# Reading the surface of YneQ with an antibody Fv

A tryptophan set in a helix, with a broad indole ring for a partner to lie against, is the most distinctive residue of this site on YneQ, a protein from Bacilli. The site also includes strand residues and a loop mixing charged and aromatic side chains.

Target sequence, possibly one domain of the protein: MAFGIRRQDLKKWKREVQSGKVALITHYWYDERFPQYKTVTKAGCANRETLISWGEKHGLRPEWIHNRDPFPHFDLVGEWESGILESERHDPHAVIVNVIRRS

Starting Fv: VH: QVQLVESGGGVVRPGRSLRLSCAASGFTFSKHYMNWVRQAPGKGLEWVAYINDGGEYTYYRDSVKGRFTISRDDSKNTLYLQMNSLRTEDTAVYYCARDPEPGSVVSFFIATLAVWGLGTTVTVSS VL: DIVMTQSPLSLSVTPGEPASISCRSSQSLLDDNDRNLLDWYLQKPGHSPQLLIYLASKRASGVPDRFSGSGSGTEYTLKISRVEAEDVGVYYCMQTKRLPLTFGQGTKLEIK

Co-folded model of the target and the binder:
Amino acid sequence: MAFGIRRQDLKKWKREVQSGKVALITHYWYDERFPQYKTVTKAGCANRETLISWGEKHGLRPEWIHNRDPFPHFDLVGEWESGILESERHDPHAVIVNVIRRS
Amino acid sequence: QVQLVESGGGVVRPGRSLRLSCAASGFTFSKHYMNWVRQAPGKGLEWVAYINDGGEYTYYRDSVKGRFTISRDDSKNTLYLQMNSLRTEDTAVYYCARDPEPGSVVSFFIATLAVWGLGTTVTVSS
Amino acid sequence: DIVMTQSPLSLSVTPGEPASISCRSSQSLLDDNDRNLLDWYLQKPGHSPQLLIYLASKRASGVPDRFSGSGSGTEYTLKISRVEAEDVGVYYCMQTKRLPLTFGQGTKLEIK
């Protein structure tokens, strides 16, 4: 179950994804099967070739893309989420729409 | 090569205990959820329990809660099922099973049983 | 618990002909992201089960393209476009949406 996304952040993420940029947005998430994961980060891009190439840079496989038209994206949790967010924070071209505070 | 091999099955009377082991090789055991699934003779598959990659979360089907304990030892790449107070309806082949490849967001959300062991037979009879 | 019901429970098929197996759930298997949390497994005679299809329609690695899955919500279908001798065994659907994980009762596929 996804929750805790501000409407303005979701709109910004959708706009950036549609522009052909890889854009990241993080939200709270709960699933009883995986209670250790509190958040998920969506990394989306409307251009599939761009999203695939970006994903391969981070060791993500193309078949993991959730094809939710018109916002194809990866859903990232755990070590993938934290590692990719850390990597993308140091990229001046990265689009990270929001930051979820952990405290 | 990815491999799961169960052991510890046998023939026991009702009320006794057995401990099953599942030896894992060919992958990073500590990064995977592990499951036990059983199959009574001539019957279908029945999920029994799982344990998460950190070992802090376990879940059991109701018919085994309080009698069975799933555990793991990541230093030995081994999954366990301690089965106490065994009943005749626990008679089955027991399989261990692993979730999909680590880091797949799809696999963490779907709880798919991607890799299966060879099975070990438990017979509970008087 | 989510009850999974398969039909038919037994199927006899001439080699080269198609086969279709249905799986029905007592509750919707759609998650909050519109994924269909339904797997298909095959247990060949004398062997452990093996994954065929996950997320209702995605083939596992090494599974031939003659196997396809479809469906949504509470109704799912596994199709084999041309049955081969190696396809003999018992087919199970399993829901992955809620604990406990639950299987259908199985469909035995035989060759005529």

All structures and binding outcomes here are computed, not measured. Antibody residues carry the prefix VH or VL and are numbered sequentially along each chain; unprefixed residues, such as that tryptophan, Trp64, belong to YneQ. Each variant is compared with the parent, the best design so far.

## 1. VH Y57S

With VH Y57S, in CDR-H2, the Fv is expected to be a weaker binder. The parent's tyrosine rests against Pro35 and Gln36 in the target loop. Serine is probably too short to cover them, although the variant cannot be placed reliably on the target.

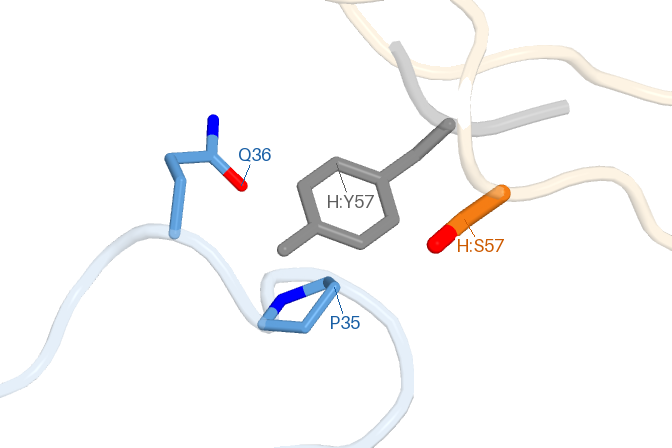
VH Y57S beside Pro35 and Gln36, with the old side chain gray, the new one orange and target residues blue. Here and below, any dashes link polar atoms that lie close in one sampled model; the discussion ignores those that don't recur across predictions.

## 2. VL R98W

The CDR-L3 mutation VL R98W is expected to give a much weaker binder. The arginine only grazes Glu32, and the tryptophan variant has no dependable modelled position. So slight a contact does not explain so large a loss.

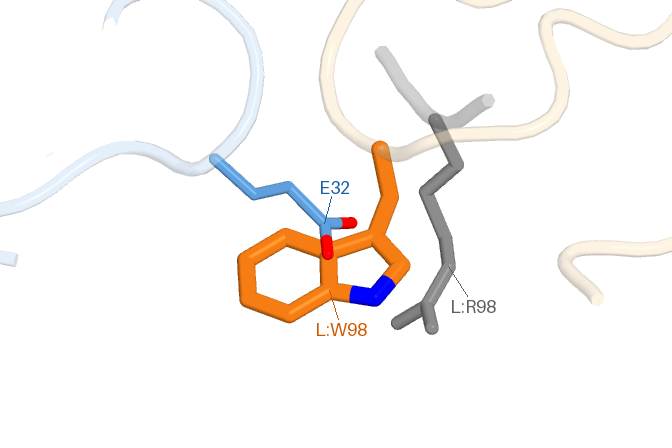
VL R98W shown with the target's Glu32.

## 3. VH V105Y and VL N33P

Combining VH V105Y in CDR-H3 with VL N33P in CDR-L1 yields a predicted weaker binder. The valine lies against Asp75 and Leu76, while the asparagine's backbone hydrogen-bonds to His66. Tyrosine might crowd the strand and proline might distort its loop, but the variant's geometry is uncertain and neither mutation can be blamed alone.

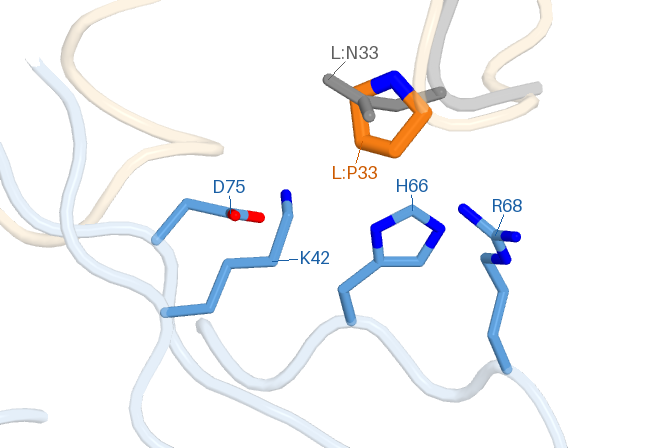
VL N33P with target residues Lys42, His66, Arg68 and Asp75.

## 4. VH S104P

VH S104P, in CDR-H3, is expected to make a much stronger binder, and this variant becomes the parent. Serine meets only Trp64. Proline nestles against Leu60, Trp64 and Trp80 and forms a main-chain hydrogen bond with Val77. Nearby, VH Val106 gains contact with Val40 and Asp75, pairing its backbone with the latter's.

Proline's nonpolar ring suits these tryptophans, and its rigidity may hold the loop ready for backbone pairing. The gain comes despite lost hydrogen bonds from VH Tyr59 to Glu32 and from VH Phe109 to Arg33; that phenylalanine also leaves Asp75.

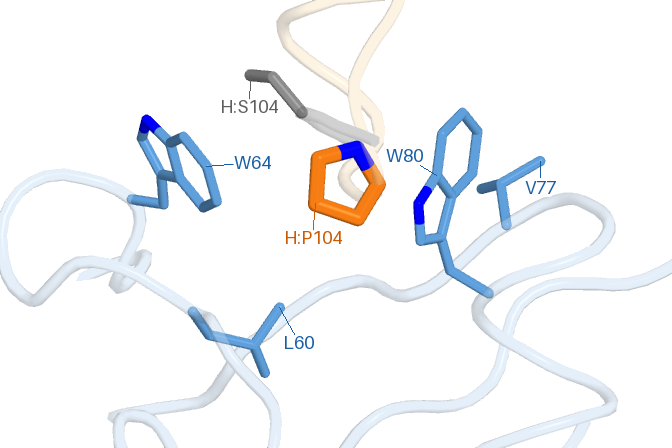
VH S104P with target residues Leu60, Trp64, Val77 and Trp80.

## 5. VH P104N

A much weaker binder is expected from VH P104N. Asparagine keeps no lasting contact with the target, giving up both proline's packing and its bond to Val77. VH Val106 also loses its backbone bond to Asp75. New contacts, including a salt bridge from VH Lys31 to Glu79, apparently cannot compensate.

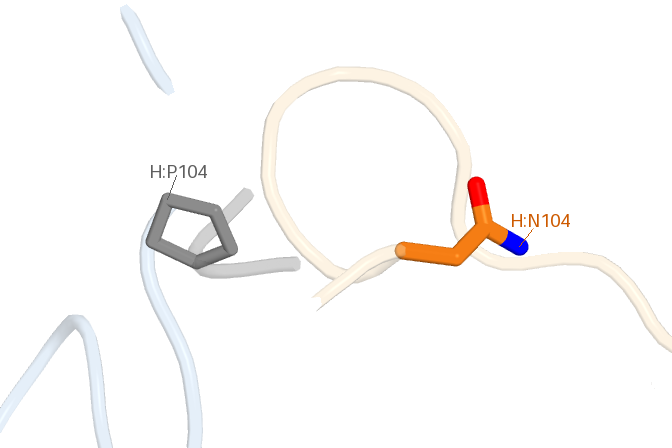
VH P104N, with the parent laid onto the new pose and no target residue close enough to draw.

## 6. VH P104I

The VH P104I variant is likewise expected to be a much weaker binder. Isoleucine merely brushes Trp64, and VH Val105 shifts from Trp64 and Asp75 to Phe34. Since serine, asparagine and isoleucine all fall well short of proline, the position seems to need its ring shape and backbone constraint; hydrophobicity alone is insufficient.

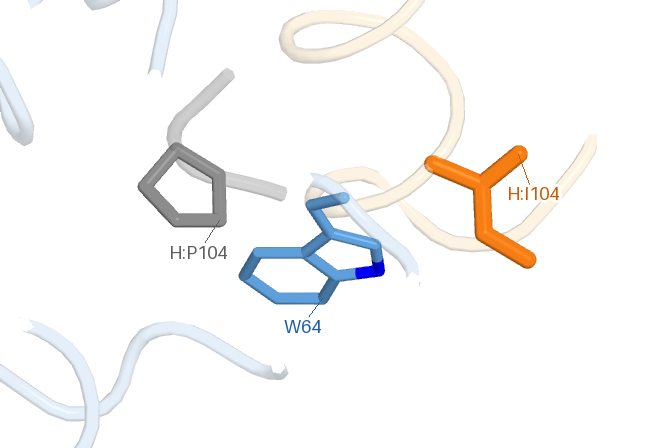
VH P104I near Trp64, with the parent laid onto the new pose.

## 7. VH F108I

Further along CDR-H3, VH F108I gives a predicted much weaker binder. In the current parent the phenylalanine lies against Trp64, and isoleucine does the same. The contacts leave the loss unexplained, though branching close to the backbone could strain the loop.

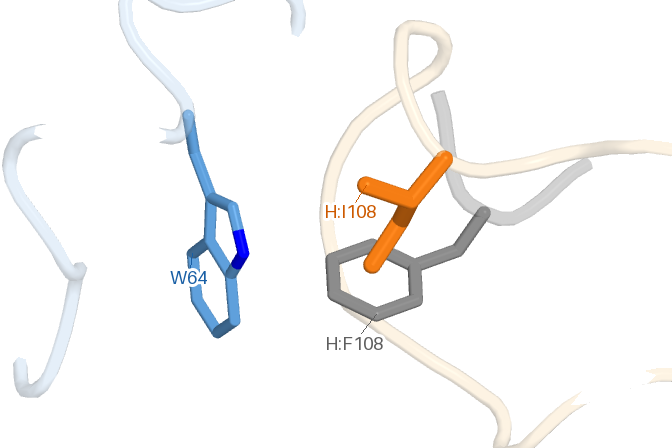
VH F108I beside the target's Trp64.

## 8. VH F109L

The neighboring mutation, VH F109L, is expected to produce a stronger binder and is carried forward. Leucine retains the phenylalanine's contacts with Phe34, Tyr37 and Val77 and adds Trp29. A smaller, more pliable side chain may settle better among these aromatic rings.

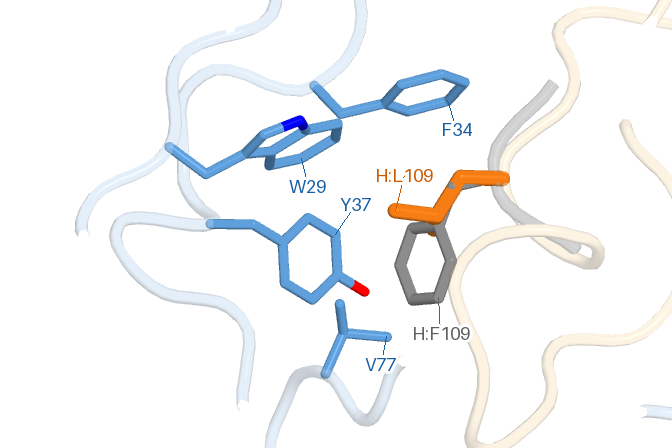
VH F109L with target residues Trp29, Phe34, Tyr37 and Val77.

## 9. VL L99K

With VL L99K in CDR-L3, the prediction is a much weaker binder. Lysine preserves the backbone hydrogen bond to Glu32 but loses leucine's packing against Glu32 and Arg33. Hydrogen bonds from VH Tyr50 and VL Thr96 to this loop also disappear, although VL Asp31 gains a salt bridge with Arg33. Leucine probably covers the hydrocarbon stems of the charged target residues, whereas lysine may be repelled by the arginine.

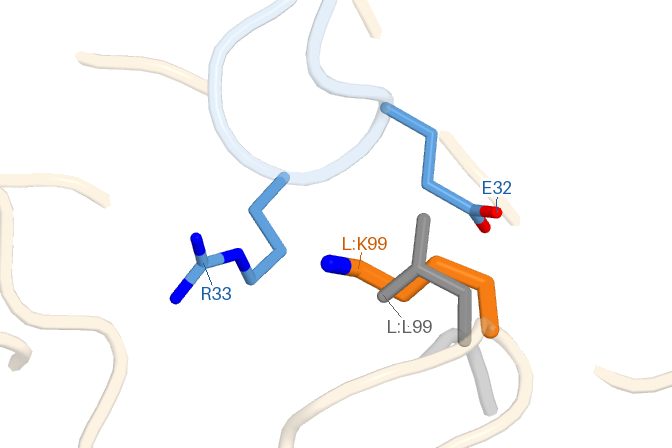
VL L99K beside the target's Glu32 and Arg33.

## 10. VH I110F

VH I110F, in CDR-H3, is expected to leave the Fv a much weaker binder. Both side chains only skim Phe34, and VH Tyr33 even gains a hydrogen bond to the Arg33 backbone. These contacts do not account for the result; the larger ring might disturb the antibody's own packing.

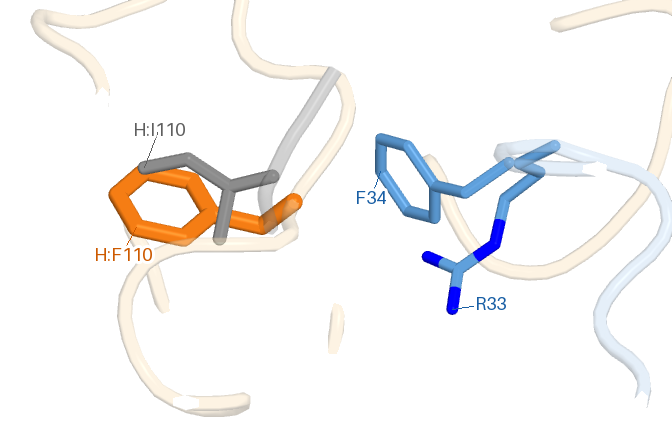
VH I110F with the target's Arg33 and Phe34.

## 11. VH V105S

A much weaker binder is predicted for VH V105S. The parent's valine fits against Trp64, Phe74 and Asp75, while serine makes only glancing contact with Asp75 and Val77. The small polar group probably leaves the space between helix and strand poorly filled.

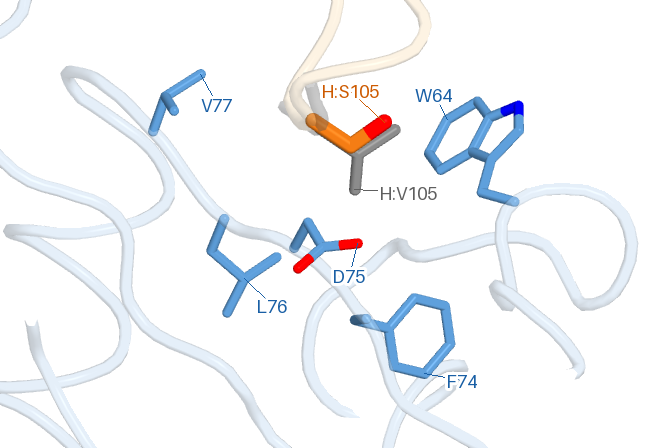
VH V105S with target residues Trp64 and Phe74 through Val77.

## 12. VH G103L

The CDR-H3 variant VH G103L is expected to be a much weaker binder. Glycine lightly touches Val77 and Trp80. Leucine reaches Trp64 instead, and VH Val105 loses Phe74. Glycine may permit a turn before VH Pro104 that matters more than added hydrophobic contact.

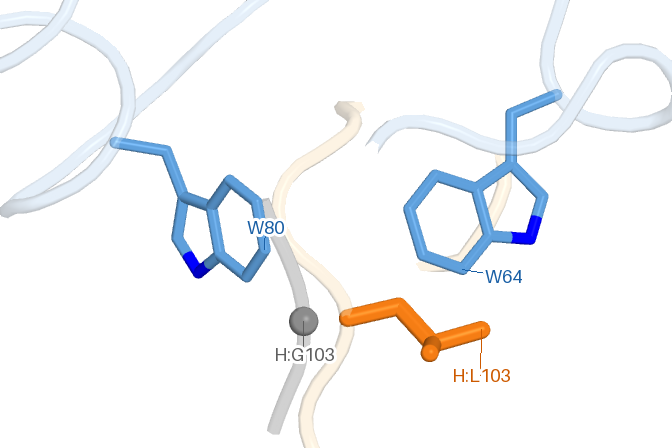
VH G103L with the target's Trp64 and Trp80.

## 13. VH D99Q and VH F108Q

Together, the CDR-H3 mutations VH D99Q and VH F108Q are expected to give a stronger binder, and both enter the parent. VH Gln99 grazes Phe34, where aspartate had no stable target contact, and VH Gln108 still lies against Trp64. VH Tyr50 trades its hydrogen bond to Arg33 for packing, while VH Val105 loses Phe74 and VH Leu109 loses Val77.

These shifts do not clearly explain the gain. Removing a charge may help, or a flat amide may suit the indole, but neither mutation is tested alone.

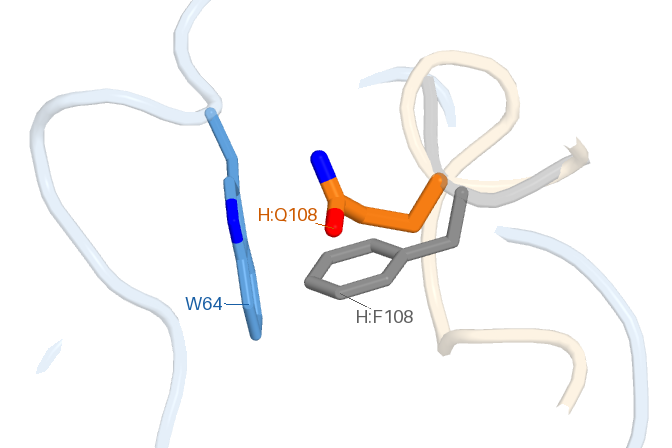
VH F108Q beside the target's Trp64.

## 14. VH Y59R and VH P102Y

Pairing VH Y59R in CDR-H2 with VH P102Y in CDR-H3 makes a predicted weaker binder. Both sit at the rim. Arginine brushes Tyr30 and Pro35 as well as the original Glu32, and VH position 102 stays in faint contact with Tyr37. VL Lys97 gains a backbone hydrogen bond to Arg33, so the contacts offer no clear cause. Losing proline's rigidity is one possibility, but the two effects cannot be separated.

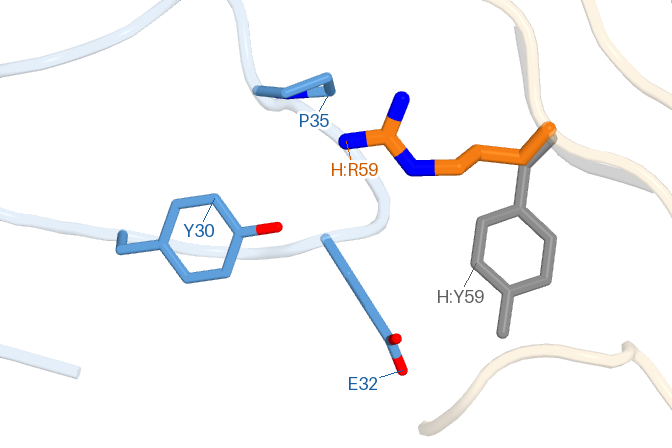
VH Y59R with target residues Tyr30, Glu32 and Pro35.

## What YneQ asks of a binder

The best design is variant 13, carrying VH D99Q, S104P, F108Q and F109L. It is expected to be a much stronger binder than the start, and its interface is modelled with confidence.

Final Fv: VH: QVQLVESGGGVVRPGRSLRLSCAASGFTFSKHYMNWVRQAPGKGLEWVAYINDGGEYTYYRDSVKGRFTISRDDSKNTLYLQMNSLRTEDTAVYYCARQPEPGPVVSQLIATLAVWGLGTTVTVSS VL: DIVMTQSPLSLSVTPGEPASISCRSSQSLLDDNDRNLLDWYLQKPGHSPQLLIYLASKRASGVPDRFSGSGSGTEYTLKISRVEAEDVGVYYCMQTKRLPLTFGQGTKLEIK

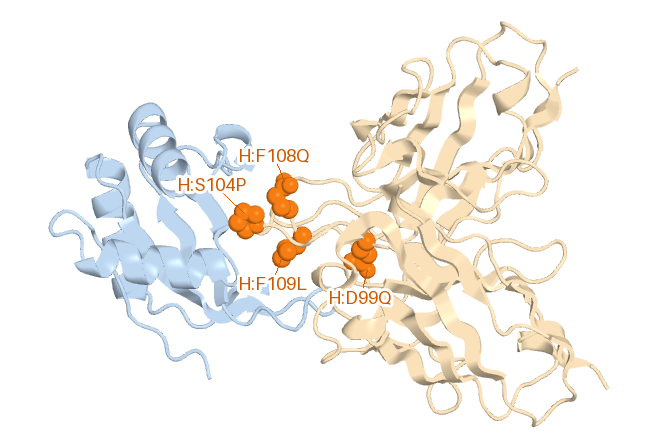
The final complex, with YneQ pale blue, the Fv pale orange and side chains that differ from the start as orange spheres.

The predictions favor a CDR-H3 that combines compact nonpolar side chains with backbone pairing. VH Pro104 sits against Leu60, Trp64 and Trp80, VH Val105 against Trp64 and Asp75, and VH Leu109 among Trp29, Phe34 and Tyr37. Main-chain bonds join VH Pro104 to Val77 and VH Val106 to Asp75. Glutamines at VH positions 99 and 108 are favored as a pair.

Along the loop from Glu32 to Gln36, the models prefer side chains that supply packing surface, namely VL Leu99 and VH Tyr57, alongside hydrogen bonds from VH Tyr33, VH Tyr50 and VH Asp53.

The predictions argue against replacing VH Pro104, shrinking packing residues to serine, or placing lysine at VL 99, tryptophan at VL 98 or isoleucine at VH 108. They also disfavor extra bulk at VH Gly103 and VH Ile110: a residue that hardly meets the target is not necessarily free to change.